# Mutating a nanobody against D,D-heptose 1,7-bisphosphate phosphatase

The target, D,D-heptose 1,7-bisphosphate phosphatase from the Pseudomonas syringae group (possibly one domain of it): MARHYSADLKGLWFVGDSKGDLQAALAVDAQPVLVLTGKGRKTMNGEVPTGTLIFDDLAAVAAELIHTSASLNN

The starting nanobody: QVQLVESGGGLVQAGDSLRVSCAGSGFTFNYYSMGWFRQAPGKEREFVASIRYRGDTNYADSVRGRFTISRDNAESMMYLQMNSLKPEDTAVYYCAAMRRVSSSYYDEDLYDYWGQGTQVTVSS

Folding the sequences together gives this model.
């Protein structure tokens, strides 16, 4: 398990497929991210917190993170 | 309820510039990827440009270097600056919004919300 010296979770992505996952993200001020695999399509049909980012799957999330990291390392 | 309303279309001459706008309401604009599509008479609707929730942009080859898409999340506005207009740019221009984040920015089937369009006519 990696250890962090910072306790600031703002801007960190909390990825899940359920309402509980999205609520957990909000509880720690993280960015809620919903994937549509697993329970995700069912979760999307219900209430999803305002500001949730929605992706088809974890591969799409990973691709987005790689793209964002490449832009920041420019 | 979600609404997208285009404006700024008109009749211009080849070589002119024109800026079309899209006003969004009923959703939190900054979490959506936005796009412009266009449809000329007798043709299928085609992708023009997109701007993702983070602001990175993509363009159809036919408009790259001439058109610039931008967004103002605070005002819930998206813009398309169209320079060096050609008669083949004549079309109804549609604003569209995609709730999910996808690399398939050109696929109109992934866009959940659409405006009614604004006419751009470029005379020779």

The site centres on the target's L53–F55 strand, its flanking loops and a helix carrying E64 and T68. The binder's CDR1 meets the loop before the strand, CDR2 faces the helix, and CDR3 follows the strand to target D56.

Numbering is sequential along each chain, with no antibody scheme, and all mutations are in the binder. The structures and binding outcomes are computational estimates, and none has been measured.

## Mutant 1

Y31→F alters a contact with target G51, while R52→N, Y53→G and R54→K replace CDR2 residues that bond to target E64. This mutant is predicted to leave the binder far less able to bind than the starting design. No reliable pose emerges, plausibly because so much bonding around the acidic E64 is removed at once.

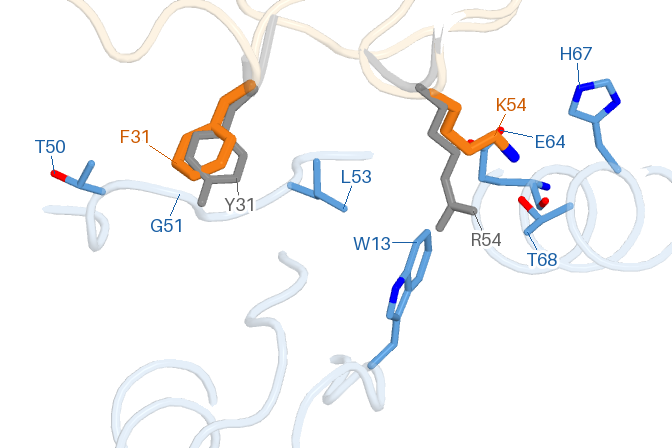
Y31→F and R54→K on the earlier pose near target G51, E64 and T68, with old side chains gray, new ones orange and target residues blue. Each close-up shows one of several predicted models, with close polar atoms joined by dashes; the description keeps to bonds found in a majority of the models.

## Mutant 2

R54→H replaces a partner of target E64 and T68, and R99→Y a partner of target I54 and the T52 backbone. When the pair is modeled, the complex is greatly destabilized. The binder's placement is uncertain, and neither mutation can be singled out.

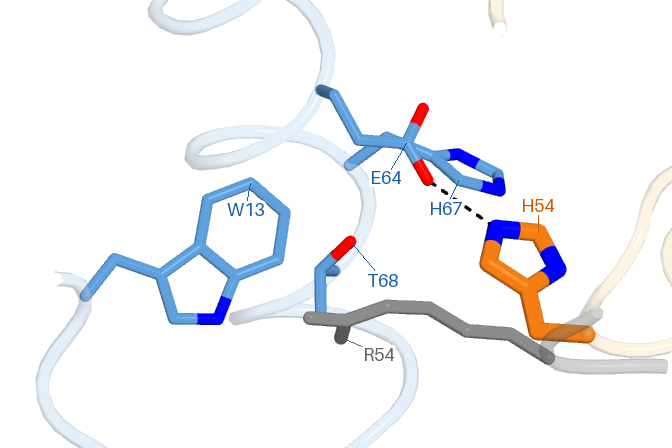
R54→H near target W13, E64, H67 and T68.

## Mutant 3

Y31→F and R52→G change contacts with target G51 and E64, while R99→Q and V101→I change residues lying along target T52–F55. The predicted binding outlook is strongly negative. The model finds no convincing pose, and losing the binder's R52 salt bridge is one possible cause.

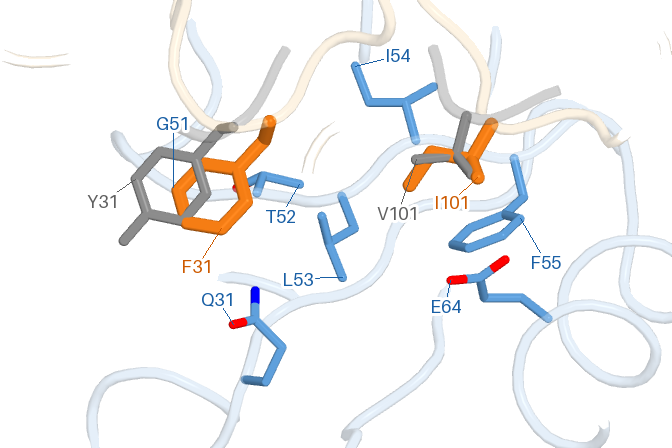
V101→I and Y31→F near target G51, I54 and F55.

## Mutant 4

R99→L replaces the arginine touching target T52 and I54, while N30→R, Y32→R and S102→L change residues without stable contacts. This mutant is expected to bind better than the start, and it becomes the best design so far.

Binder R32 now hydrogen-bonds to the target T52 backbone, and L99 rests against target M44 and I54. Binder L102 grazes target D56, R30 makes no lasting contact, and R100 loses its packing against target I54. The gain may reflect a division of labour, with arginine supplying the backbone bond and leucine covering a nonpolar patch.

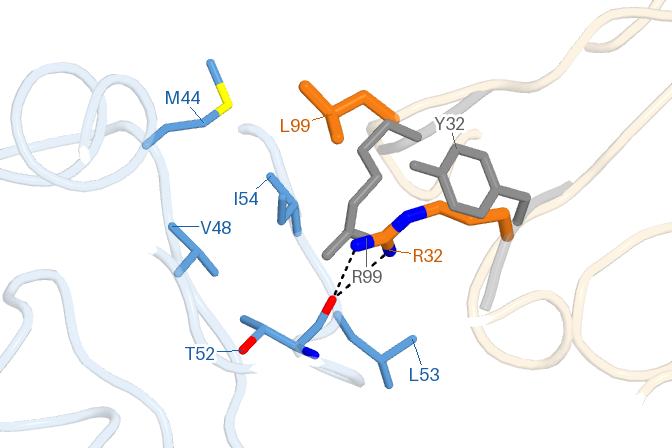
R99→L and Y32→R near target M44, T52 and I54.

## Mutant 5

Y31→Q removes a ring lying against target G51 and L53. V101→A shortens a residue that touches target F55 and pairs with the I54 backbone. In the model, the complex is sharply destabilized relative to the best design so far. No dependable pose remains. Alanine can still form backbone bonds, so lost side-chain packing at either position is a reasonable suspect.

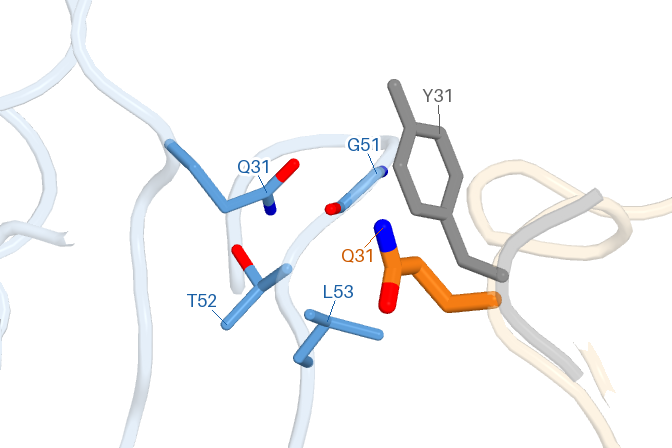
Y31→Q on the earlier pose, near target Q31, G51 and L53.

## Mutant 6

R32→Y removes the arginine bonded to target T52, Y53→R and R54→Y change partners of target E64, and V101→Y adds bulk beside target F55. The computed outlook for binding is very poor. With no trustworthy pose, lost bonds cannot be distinguished from crowding.

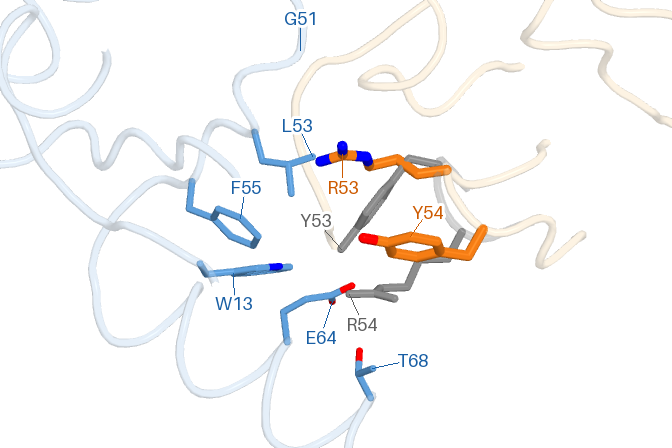
R54→Y and Y53→R on the earlier pose, near target W13, E64 and T68.

## Mutant 7

R32→Y and L99→R restore the starting residues at positions touching target T52, M44 and I54. The mutant is predicted to be far less able to bind, and its pose is unresolved. Since binder R30 and L102 remain, this suggests that the best design so far depends on R32, L99 or both.

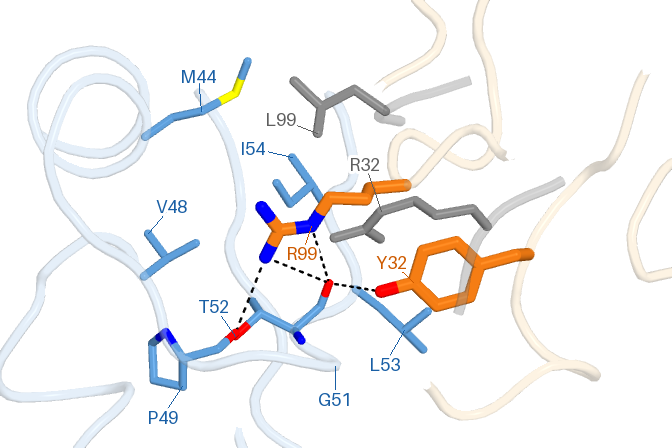
L99→R and R32→Y near target M44, T52 and I54.

## Mutant 8

T28→S, R32→Y and R54→N alter contacts with target T50, T52 and E64 respectively. R100→P replaces an arginine that lies against target L36 and pairs with target D56. Modeled together, they severely destabilize the complex. No clear pose forms, perhaps because proline both removes a salt bridge and constrains CDR3, though the other mutations may contribute.

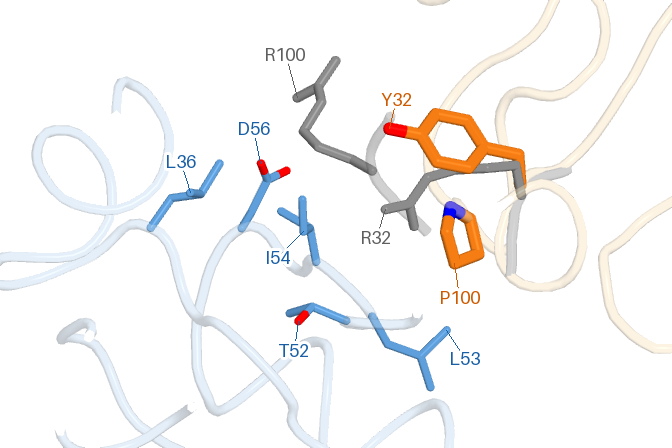
R100→P and R32→Y on the earlier pose, near target L36, T52 and D56.

## Mutant 9

T28→V, R54→P and R100→S change partners of target T50, E64 and D56 respectively, and N58→Y changes a residue with no regular contact. The predicted binding outlook is strongly unfavourable. The binder cannot be placed reliably. Serine's lack of charge or proline's restriction of CDR2 could be responsible.

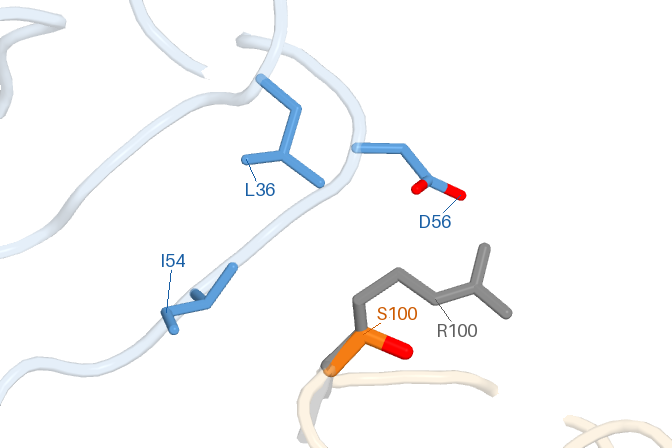
R100→S on the earlier pose, near target L36, I54 and D56.

## Mutant 10

R54→T and R100→F remove salt bridges to target E64 and D56. This mutant is expected to bind much more weakly, and it has no well-defined pose. Neutral side chains probably complement these acids less well, though the two losses need not matter equally.

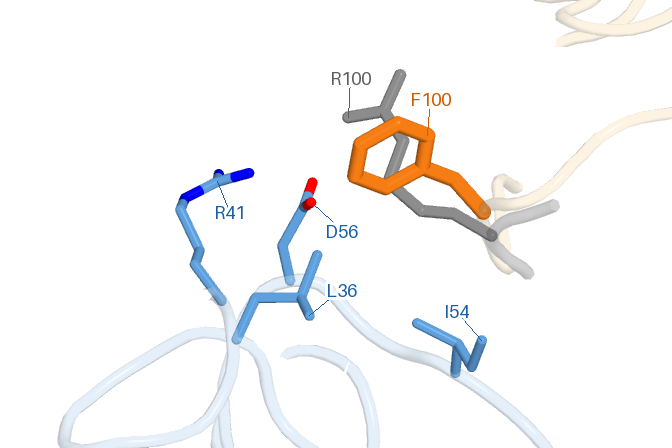
R100→F on the earlier pose, near target L36, R41 and D56.

## Mutant 11

R52→K replaces a salt-bridge partner of target E64, and D56→T changes the binder's own D56, which only brushes target H67. When these are modeled, the complex is greatly destabilized.

Neither new residue holds a contact. Lysine keeps the charge but loses the bridge, suggesting that arginine's reach and broad guanidinium group matter here. An effect of D56→T cannot be excluded.

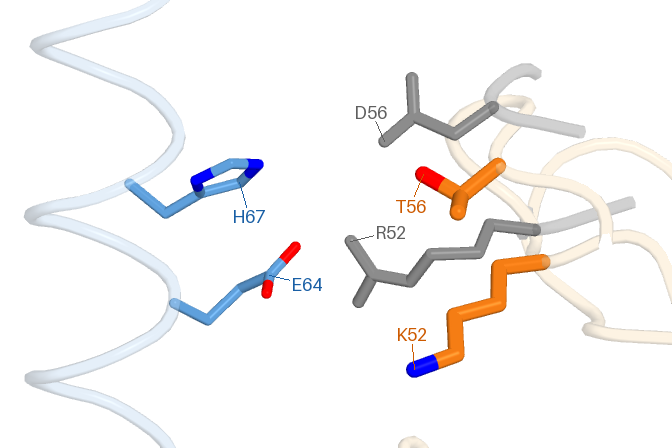
R52→K and D56→T near target E64 and H67.

## Mutant 12

R52→L, Y53→R and R54→Y rebuild the cluster around target E64, while L99→F enlarges the residue against target M44 and I54. The computed binding outlook is strongly negative. No credible pose results, possibly because an arginine at binder position 53 cannot stand in for the original cluster.

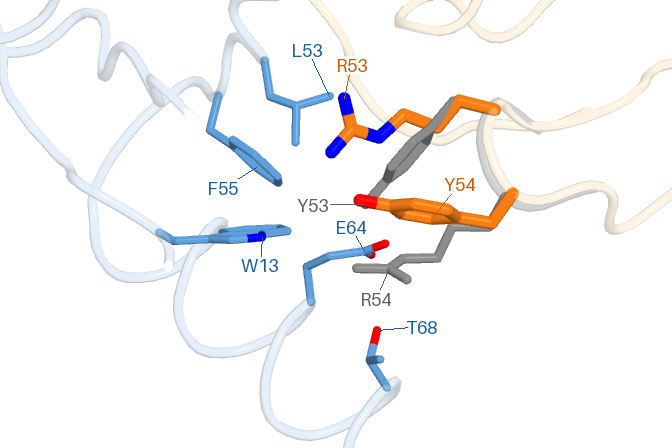
R54→Y and Y53→R on the earlier pose, near target W13, L53 and E64.

## Mutant 13

Y31→N replaces the ring against target G51 and L53, and R54→N the arginine bonded to target E64 and T68. S33→G and M98→A shrink residues without stable contacts. The mutant is predicted to be better able to bind, and it becomes the best design so far.

Binder N31 keeps the packing and adds a hydrogen bond to the target G51 backbone, while binder V101 gains contact with target L53. Binder N54 only skims target E64, so that salt bridge is dispensable in this setting. A short amide may suit the target loop's exposed backbone, but no mutation is tested alone.

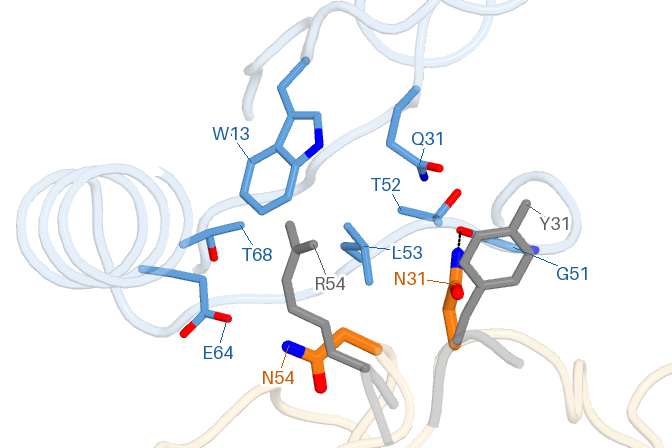
Y31→N and R54→N near target G51, L53 and E64.

## Mutant 14

Y53→F removes the hydroxyl from a tyrosine that hydrogen-bonds to target E64 and lies against target W13 and L53. R100→F replaces the partner of target L36 and D56. The modeled complex is far less stable than with the best design so far. Its pose is uncertain, but nonpolar rings presumably cannot replace one or both polar bonds.

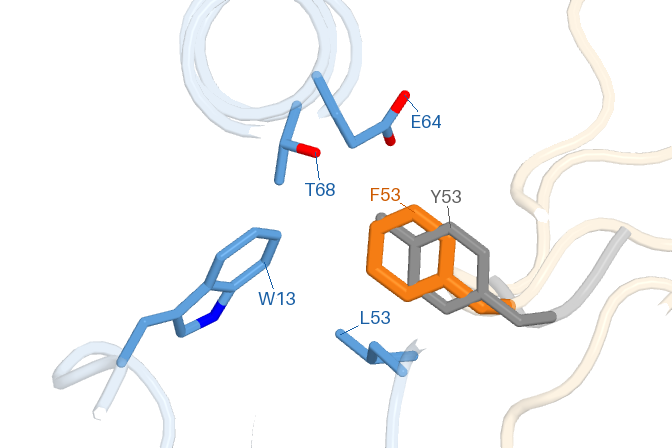
Y53→F near target W13, L53 and E64.

## Mutant 15

T28→Y enlarges the residue against target T50, and Y53→N removes the ring beside target W13, L53 and E64. The predicted outlook for binding is very unfavourable. No firm pose emerges. Lost aromatic packing is a likely cost, although bulk at binder position 28 could also interfere.

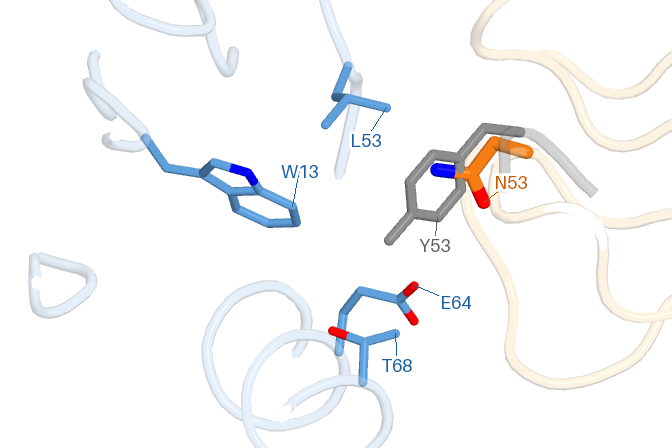
Y53→N near target W13, L53 and E64.

## Mutant 16

R52→H and R100→K replace the arginines bridging to target E64 and D56. This mutant is expected to be much less able to bind.

The pose shifts. Binder K100 keeps the bridge to target D56 and touches target L36 and I54, whereas binder H52 hardly reaches target E64. The shorter, mostly neutral histidine therefore seems the likelier cause.

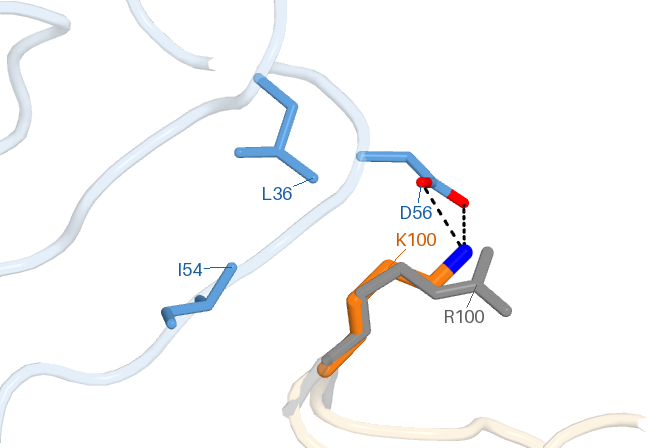
R100→K near target L36, I54 and D56.

## Mutant 17

R30→N changes a residue that grazes target T50 and G51, and R100→L replaces the partner of target L36 and D56. When the pair is modeled, the complex is destabilized.

Binder N30 makes the same faint contacts. Binder L100 nestles against target L36, I54 and F55, but this extra packing apparently does not repay the lost salt bridge.

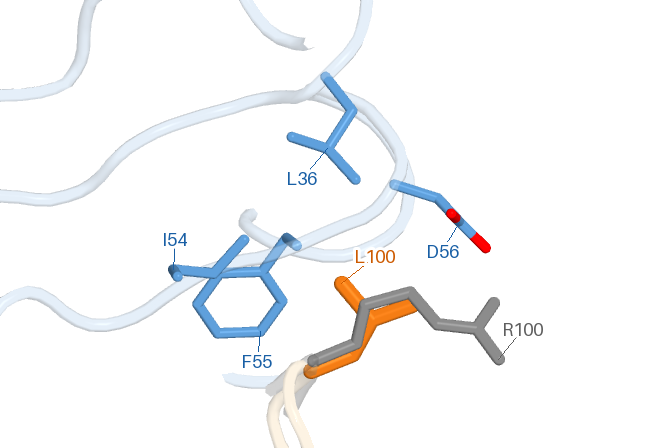
R100→L near target L36, I54, F55 and D56.

## Mutant 18

T28→S trims the residue against target T50, and L110→A shortens a CDR3 residue with no lasting contact. The predicted binding outlook is positive, and both mutations are kept. Binder S28 only brushes target T50 and A110 gains no contact, so the contacts do not explain the improvement.

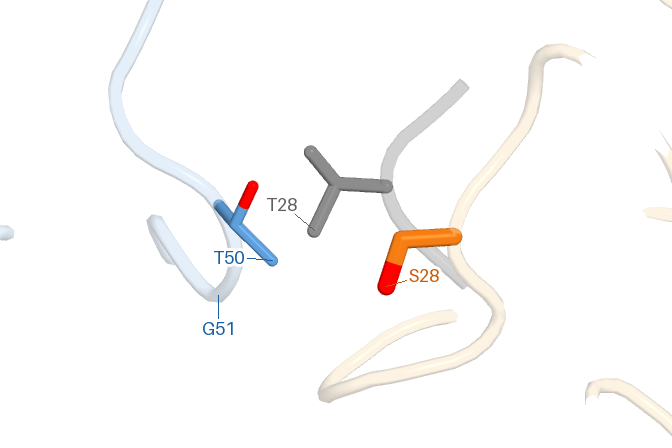
T28→S near target T50 and G51.

## The resulting design

Mutant 18 is the best overall, with far better predicted binding than the start. It carries T28→S, N30→R, Y31→N, Y32→R, S33→G, R54→N, M98→A, R99→L, S102→L and L110→A.

Its sequence: QVQLVESGGGLVQAGDSLRVSCAGSGFSFRNRGMGWFRQAPGKEREFVASIRYNGDTNYADSVRGRFTISRDNAESMMYLQMNSLKPEDTAVYYCAAALRVLSSYYDEDAYDYWGQGTQVTVSS

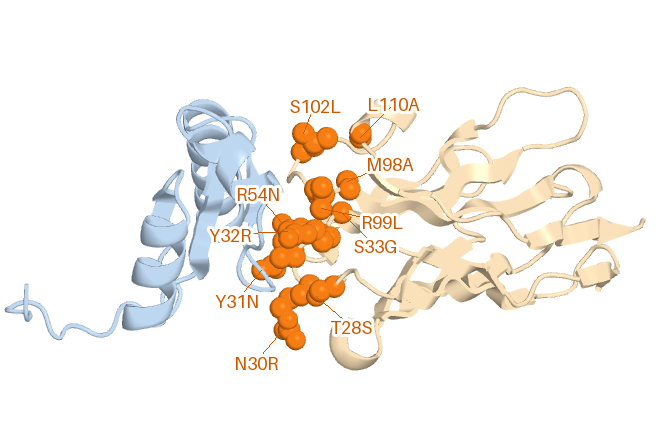
The final complex, with the target pale blue, the binder pale orange and side chains that differ from the start as orange spheres.

## What this target wants

The predictions favor arginine at binder positions 52 and 100, pairing with target E64 and D56 respectively. They also favor tyrosine at 53, which bonds to target E64 and covers target W13 and L53. Valine at 101 suits the strand, pairing with the target I54 backbone and touching target L53 and F55.

In CDR1 they favor side chains that can hydrogen-bond to the target loop's backbone: asparagine at 31 for target G51 and arginine at 32 for target T52. In the final model, binder N31 also bonds to target Q31, and binder R30 rests on target G51. Binder N54 and L99 are carried along but are not among the main final contacts.

Every mutant combines mutations, so preferences at single positions remain inferences. The predictions argue against shortening binder R52 even with its charge kept, removing the ring or hydroxyl of Y53, resizing V101, or trading the charge of R100 for nonpolar packing.